Client: The target is a toxin from Actinomycetota, or possibly one domain of it: MEISASARKHGIPDVDIRHAWANALRLIEFDYQGEERLLVIGPDASGRLLELAVPVDGPTRIIHADGLRTRFYDYLR

The starting design is a 73-residue minibinder: SLVKKIAKIVKNLLKNYPKEGKEYEEEISKEKSDRDILKVQLKYLEELEKKAKNEPDLFETVQVFIGAVKRML

A model of the two together, with the target as the first chain:
């Protein structure tokens, strides 16, 4: 898995991004500006939930990582 | 649908294995239910897992999608 520069802009350490990816709890489809993406929800190394994004046409790259926004908590139900 | 996006992801992951990619597209085109589509996706993800043992980035990605497809079945 490759972590892009855009995925690092919110300051999530690589170890936490890799932990959330390896322990993904939910995958959700979404489109962004005409591009197909997956939203991936998983825990960081401390158990805090992160949101990750991967492009459907390049799924070995994580292009977004941040703390899970509260609007997305409903995906966990 | 998530099943359709995963189908596109599996196609992308097979891009460097054109024989398997062609077989995958043929098998996927025959299936109509999400459950049968997921079974084909899992078959080809497991084949990719075997081929990617020495490609850590691909191997790691394939394992995540194997887990996801199994949870959907």
């Amino acid at each position: 898995m490759e972590i892009s520069a855009s995925a690092r802009k919110h300051g999530i350490p690589d170890v936490d991004i890799r932990h959330a990816w390896a322990n993904a709890l939910r995958l959700i489809e979404f489109d962004y500006q005409g591009e197909e993406r997956l939203l991936v929800i998983g825990p960081d190394a401390s158990g805090r939930l992160l949101e990750l994004a991967v492009p459907v046409d390049g799924p070995t790259r994580i292009i977004h990582a941040d703390g899970l926004r509260t609007r997305f908590y409903d995906y966990l139900r | 649908s998530l099943v359709k996006k995963i189908a596109k992801i599996v196609k992308n992951l097979l891009k460097n294995y054109p024989k398997e990619g062609k077989e995958y597209e043929e098998e996927i085109s025959k299936e109509k239910s999400d459950r049968d589509i997921l079974k084909v996706q899992l078959k080809y993800l497991e084949e990719l897992e075997k081929k990617a043992k020495n490609e850590p980035d691909l191997f790691e990605t394939v394992q995540v999608f194997i887990g996801a497809v199994k949870r959907m079945l």

Where do they meet?

Consultant: Binder helix 1 lies against target strand residues L27, E29, E36 and L38 and the loop carrying V56 and P59. Helix 4 covers target W21 and reaches M1 and R18. All structures and binding outcomes here are computed, not measured.

Client: The first candidate is I9->L with N12->M. Binder I9 touches target L38, V56 and P59, while N12 hydrogen-bonds to the backbone of target D57. Does the pair improve complementarity?

Consultant: No, predicted binding worsens greatly, and no reliable complex emerges. Reshaping a nonpolar contact or removing the hydrogen-bonding amide could be responsible.

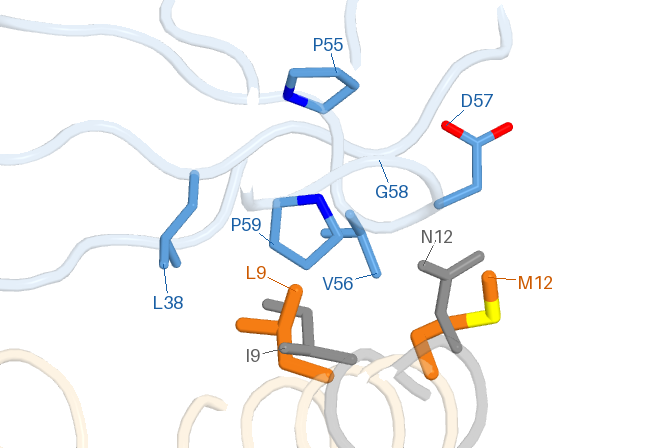
I9->L and N12->M near target L38, V56, D57 and P59, with old side chains gray, new ones orange and target residues blue. These views use one predicted model apiece and draw its polar contacts as dashes; a bond that most other predictions lack is treated as absent in the text.

Client: Next come L2->H, I9->M, D57->I and L58->N. Binder L2 touches target L27, I9 meets the patch around V56, binder D57 bonds to the backbone of target M1, and L58 has no lasting contact. Do they reduce affinity?

Consultant: Yes, predicted affinity falls sharply. The binder's placement is too uncertain to single out a cause.

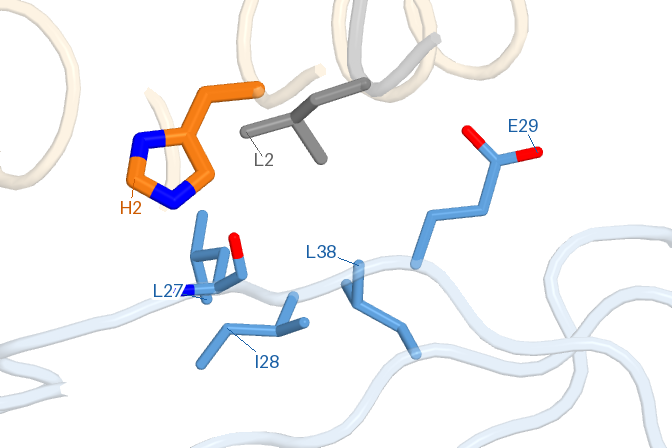
L2->H beside target L27, I28, E29 and L38.

Client: Binder E60 forms a salt bridge with target R18, and F65 rests against target W21, L27 and L38. Tighter or looser after E60->L and F65->I?

Consultant: Much looser in the prediction, with no dependable binding geometry. Giving up a charge pair and a broad aromatic surface together may undermine helix 4.

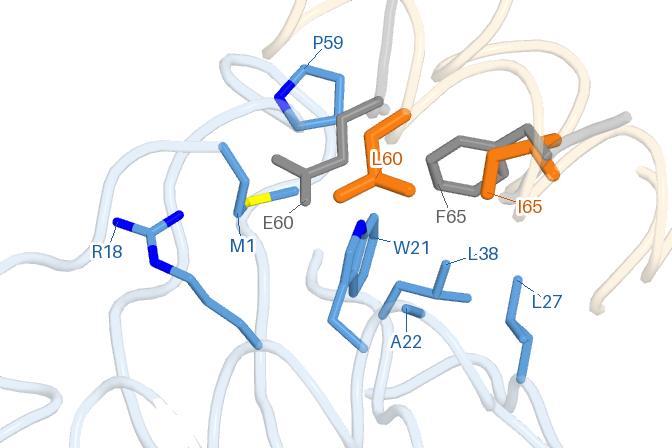
E60->L and F65->I near target R18, W21, L27 and L38.

Client: Assess whether L2->R with I9->L is likely to gain or lose affinity. The original residues cover target L27, L38, V56 and P59.

Consultant: Likely to lose a great deal, and the modelled placement is unreliable. Arginine may suit target L27 poorly, and leucine branches differently from isoleucine. The starting design remains the current lead.

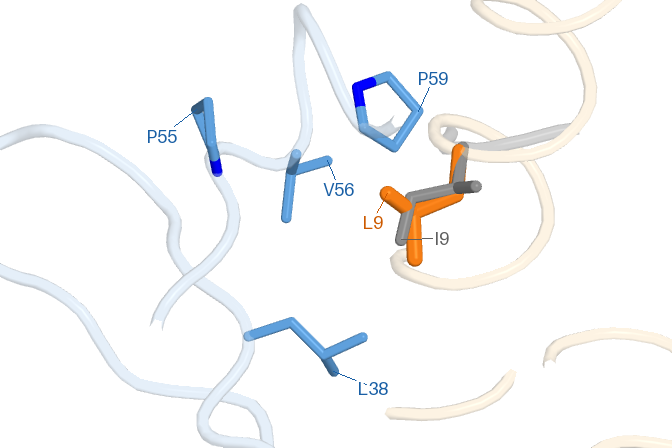
I9->L beside target L38, V56 and P59.

Client: Consider K4->R, K5->V, A52->S and F65->Y. Binder K5 forms salt bridges with target D31 and E36, F65 sits against W21, L27 and L38, and the other two lack steady contacts. Does the fit improve?

Consultant: Yes, predicted binding improves greatly, making this the current lead. V5 retains contact with target E29, L38 and V56, and Y65 keeps the old ring's partners. The K5 salt bridges go, as do hydrogen bonds from binder N12 and E60, so the contacts don't readily explain the gain. All four substitutions carry forward.

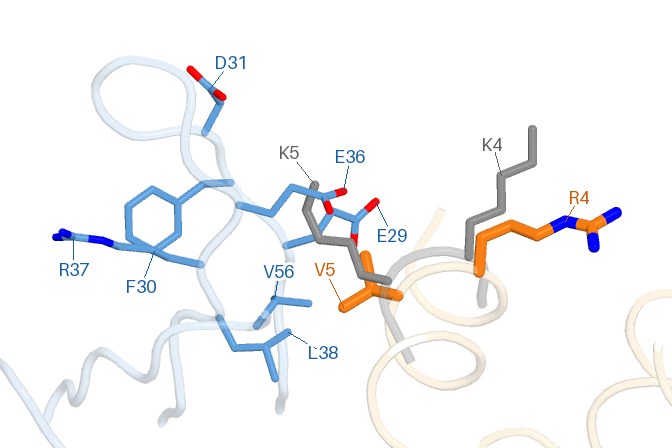
K5->V and K4->R with target E29, D31, E36, L38 and V56.

Client: Binder V5 now touches target E29, L38 and V56, and binder D57 bonds to the backbone of target M1. Do V5->K and D57->F reduce affinity?

Consultant: Yes, the expected drop is large, with no trustworthy arrangement of the chains. Restoring lysine beside the target's acidic residues sounds attractive, but either it or the bulky phenylalanine may disturb the fit.

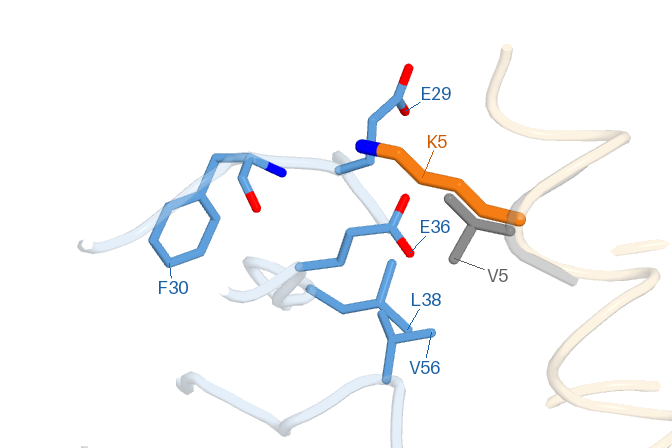
V5->K laid onto the earlier design's pose, near target E29, E36, L38 and V56.

Client: Neither binder K50 nor G67 consistently contacts the target. Tighter or looser after K50->E and G67->K?

Consultant: Tighter, by prediction, and both join the current lead. K67 only grazes target A22. Elsewhere, L2 gains target I28 and I9 regains L38, while V5 loses V56. Replacing a flexible glycine may steady helix 4, though its effect can't be separated from that of E50.

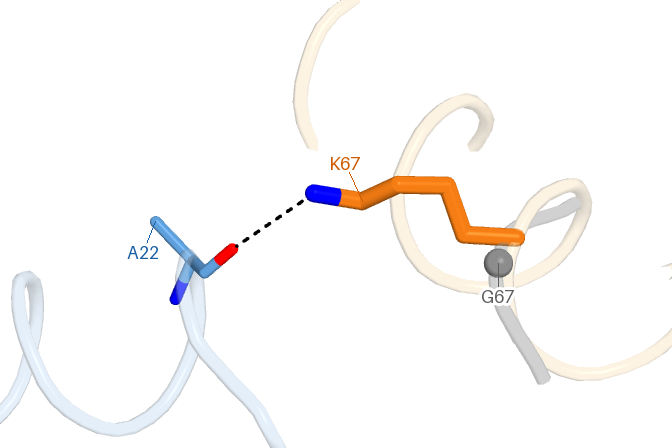
G67->K beside target A22.

Client: Is a candidate with L2->Q, K8->M, I9->F and N12->S likely to gain or lose affinity? Binder L2 touches target L27 and I28, K8 pairs with target E36, and I9 and N12 meet the target's V56 to P59 loop.

Consultant: Likely to lose heavily, with no convincing complex predicted. Phenylalanine may crowd the loop while the other substitutions remove nonpolar contact, a charge pair and an amide.

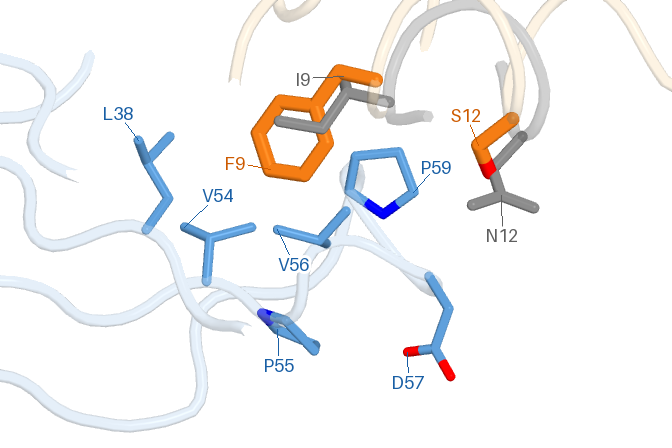
I9->F and N12->S near target L38, V56, D57 and P59.

Client: Do L2->F, I9->V, N12->L and L13->V improve complementarity? Binder L2 lies against target L27 and I28, and the other three all touch target P59.

Consultant: No, computed binding is far worse, and the contacts can't be assigned. All the replacements are nonpolar, which suggests that hydrophobicity alone doesn't satisfy this surface.

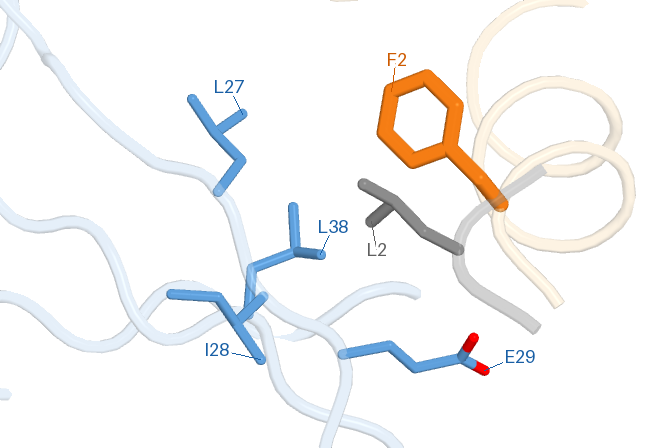
L2->F beside target L27, I28, E29 and L38.

Client: Binder L13 touches target P59, while E60 only brushes target A22 in the current lead. Do L13->V and E60->K reduce affinity?

Consultant: Yes, predicted affinity drops steeply. V13 still reaches target P59 and K60 skims W21, but L2 loses target I28 and A68 loses L27. The shorter valine may shift the helices, or lysine may be unwelcome near target R18.

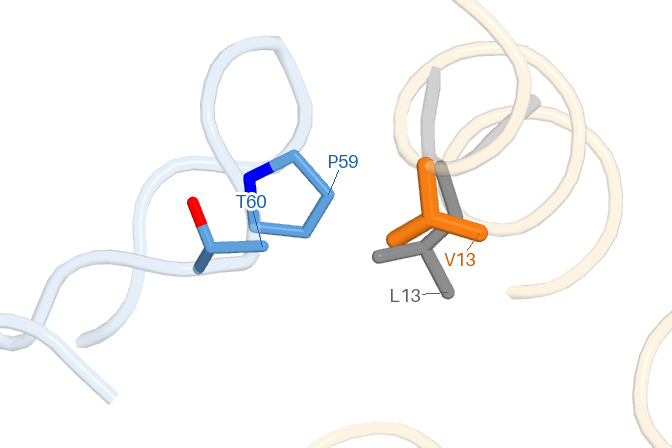
L13->V beside target P59 and T60.

Client: Tighter or looser after L2->I and Y65->F? Binder L2 has a backbone hydrogen bond to target E29. In the current lead, Y65 bonds to the backbone of target P59 besides making its ring contacts.

Consultant: Looser, as modelled. I2 keeps target L27 and I28, and F65 keeps W21, L27 and L38, but both hydrogen bonds disappear. That fits a useful role for the tyrosine hydroxyl, without isolating it.

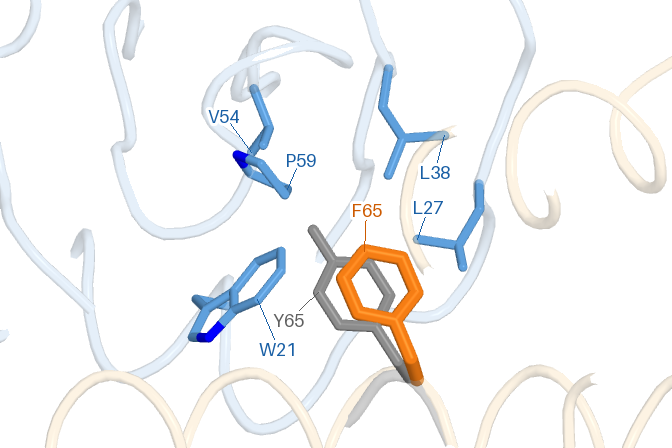
Y65->F among target W21, L27, L38 and P59.

Client: Assess N12->Y with D57->V. Binder N12 bonds to the backbone of target V56, and binder D57 has only a glancing contact with target M1.

Consultant: Predicted to lose affinity. Y12 lies along target D57, G58 and P59, and V57 meets M1, but the V56 bond goes and I9 loses target L38. Extra surface contact apparently fails to compensate.

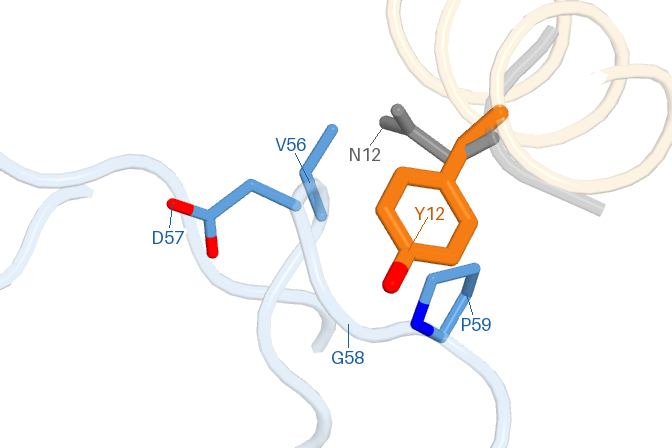
N12->Y along target V56, D57, G58 and P59.

Client: Binder N54 sits in a loop without a regular target partner. T61 touches target M1 and T60 and bonds to the M1 backbone. Do N54->G and T61->A improve the fit?

Consultant: Yes, predicted binding improves, and this becomes the current lead. A61 keeps both neighbours without the hydrogen bond, while binder D57 and E60 gain bonds to the backbone of target M1. A smaller side chain, a more flexible loop, or both may let helix 4 settle against the target's N-terminus.

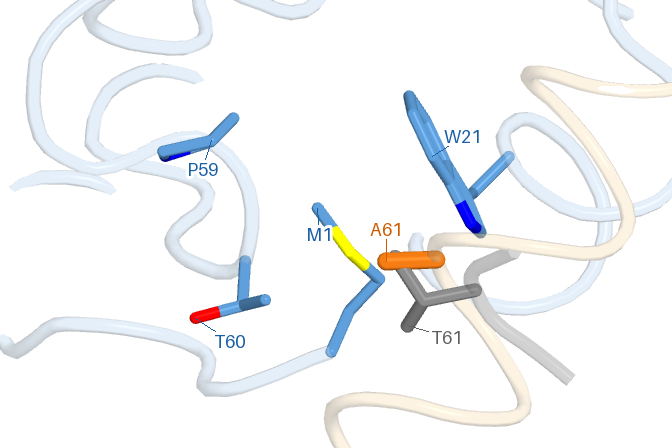
T61->A among target M1, W21, P59 and T60.

Client: Do N12->D and K67->F reduce affinity? Binder N12 still bonds to target V56, and K67 hardly reaches target A22.

Consultant: Yes, they reduce it in the prediction. D12 stays against target D57 and P59 but loses the bond, and F67 merely brushes target A24. Aspartate can't donate that hydrogen bond and puts a negative charge near target D57, a plausible cost. A new bond from binder R71 to the target L25 backbone doesn't rescue the pair.

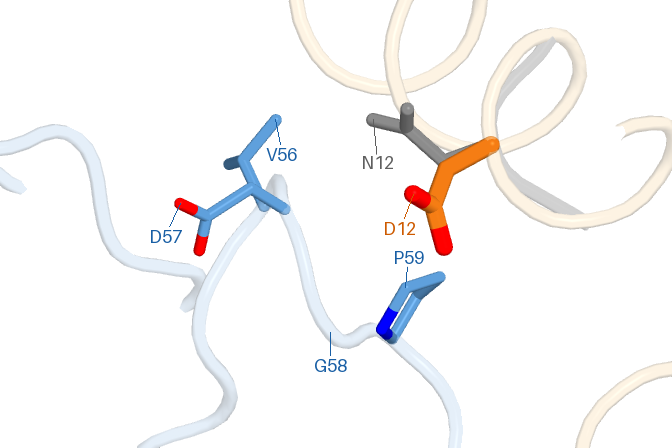
N12->D beside target V56, D57 and P59.

Client: Binder V64 touches target W21 and A22, while R4 has no stable contact. Tighter or looser after R4->I and V64->N?

Consultant: Neither, really: predicted binding is about the same, so the current lead stays. N64 keeps target W21 but loses A22, and binder E60 lets go of W21. Position 64 seems to tolerate a small polar residue.

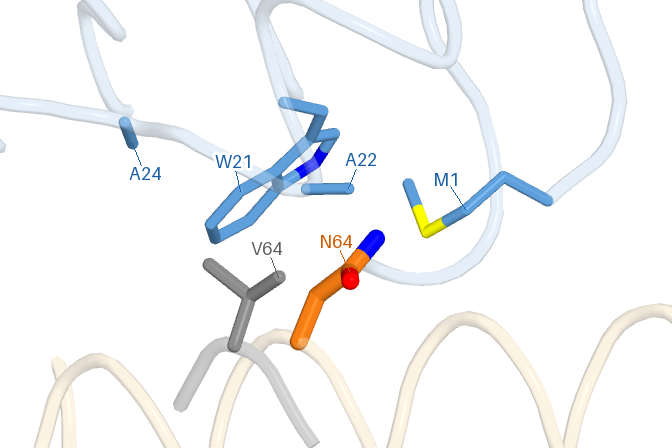
V64->N near target W21, A22 and A24.

Client: Is R4->K with L13->F likely to gain or lose affinity? Binder R4 has no steady partner, and L13 rests on target P59.

Consultant: Expected to lose a lot. F13 touches target P59 and T60, but N12 switches its hydrogen bond from target V56 to target D57, and A61 loses M1. Since K4 keeps its charge and stays uninvolved, the larger ring disturbing the fit at the loop is the likelier cause.

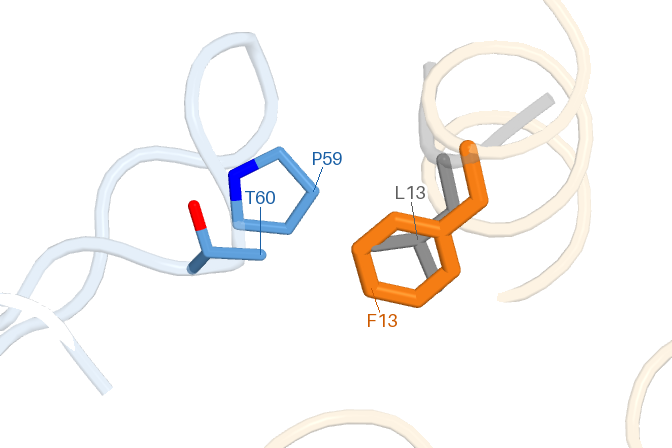
L13->F beside target P59 and T60.

Client: Which design is best overall?

Consultant: The one carrying K4->R, K5->V, K50->E, A52->S, N54->G, T61->A, F65->Y and G67->K. Its predicted binding is far better than the start's, and its interface is modelled with confidence.

Its sequence is: SLVRVIAKIVKNLLKNYPKEGKEYEEEISKEKSDRDILKVQLKYLEELEEKSKGEPDLFEAVQVYIKAVKRML

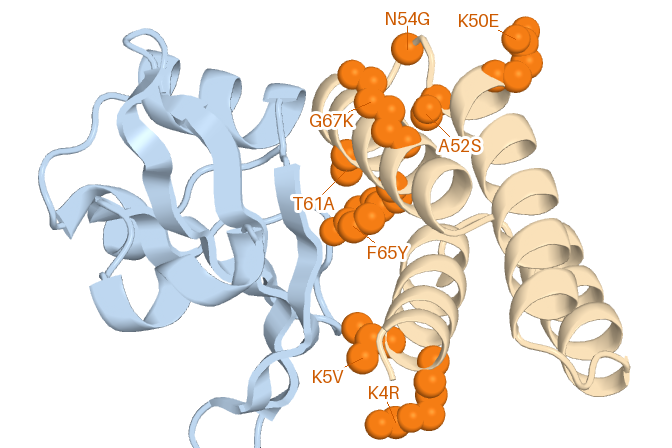
The whole final complex, with the target pale blue, the binder pale orange and side chains that differ from the start as orange spheres.

Client: So what does this target want from a binder?

Consultant: On helix 1, the predictions favor aliphatic side chains of particular shapes: L2 on target L27, I9 among target L38, V56 and P59, and L13 on P59. Alongside them, a compact V5 meets target E29, a positive K8 pairs with target E36, and the N12 amide bonds to the target loop's backbone.

On helix 4, they favor tyrosine at 65, its ring against target W21, L27 and L38 and its hydroxyl at the P59 backbone. Acidic binder D57 and E60 engage target M1, with E60 also pairing with target R18. Small A61 and A68 meet target T60 and L27 respectively, while position 64 appears more forgiving.

Because the substitutions come in groups, individual preferences are inferences. The predictions argue against reshaping binder positions 2, 9 and 13, replacing the amide at 12, or giving up the acids at 57 and 60 or the hydroxyl at 65.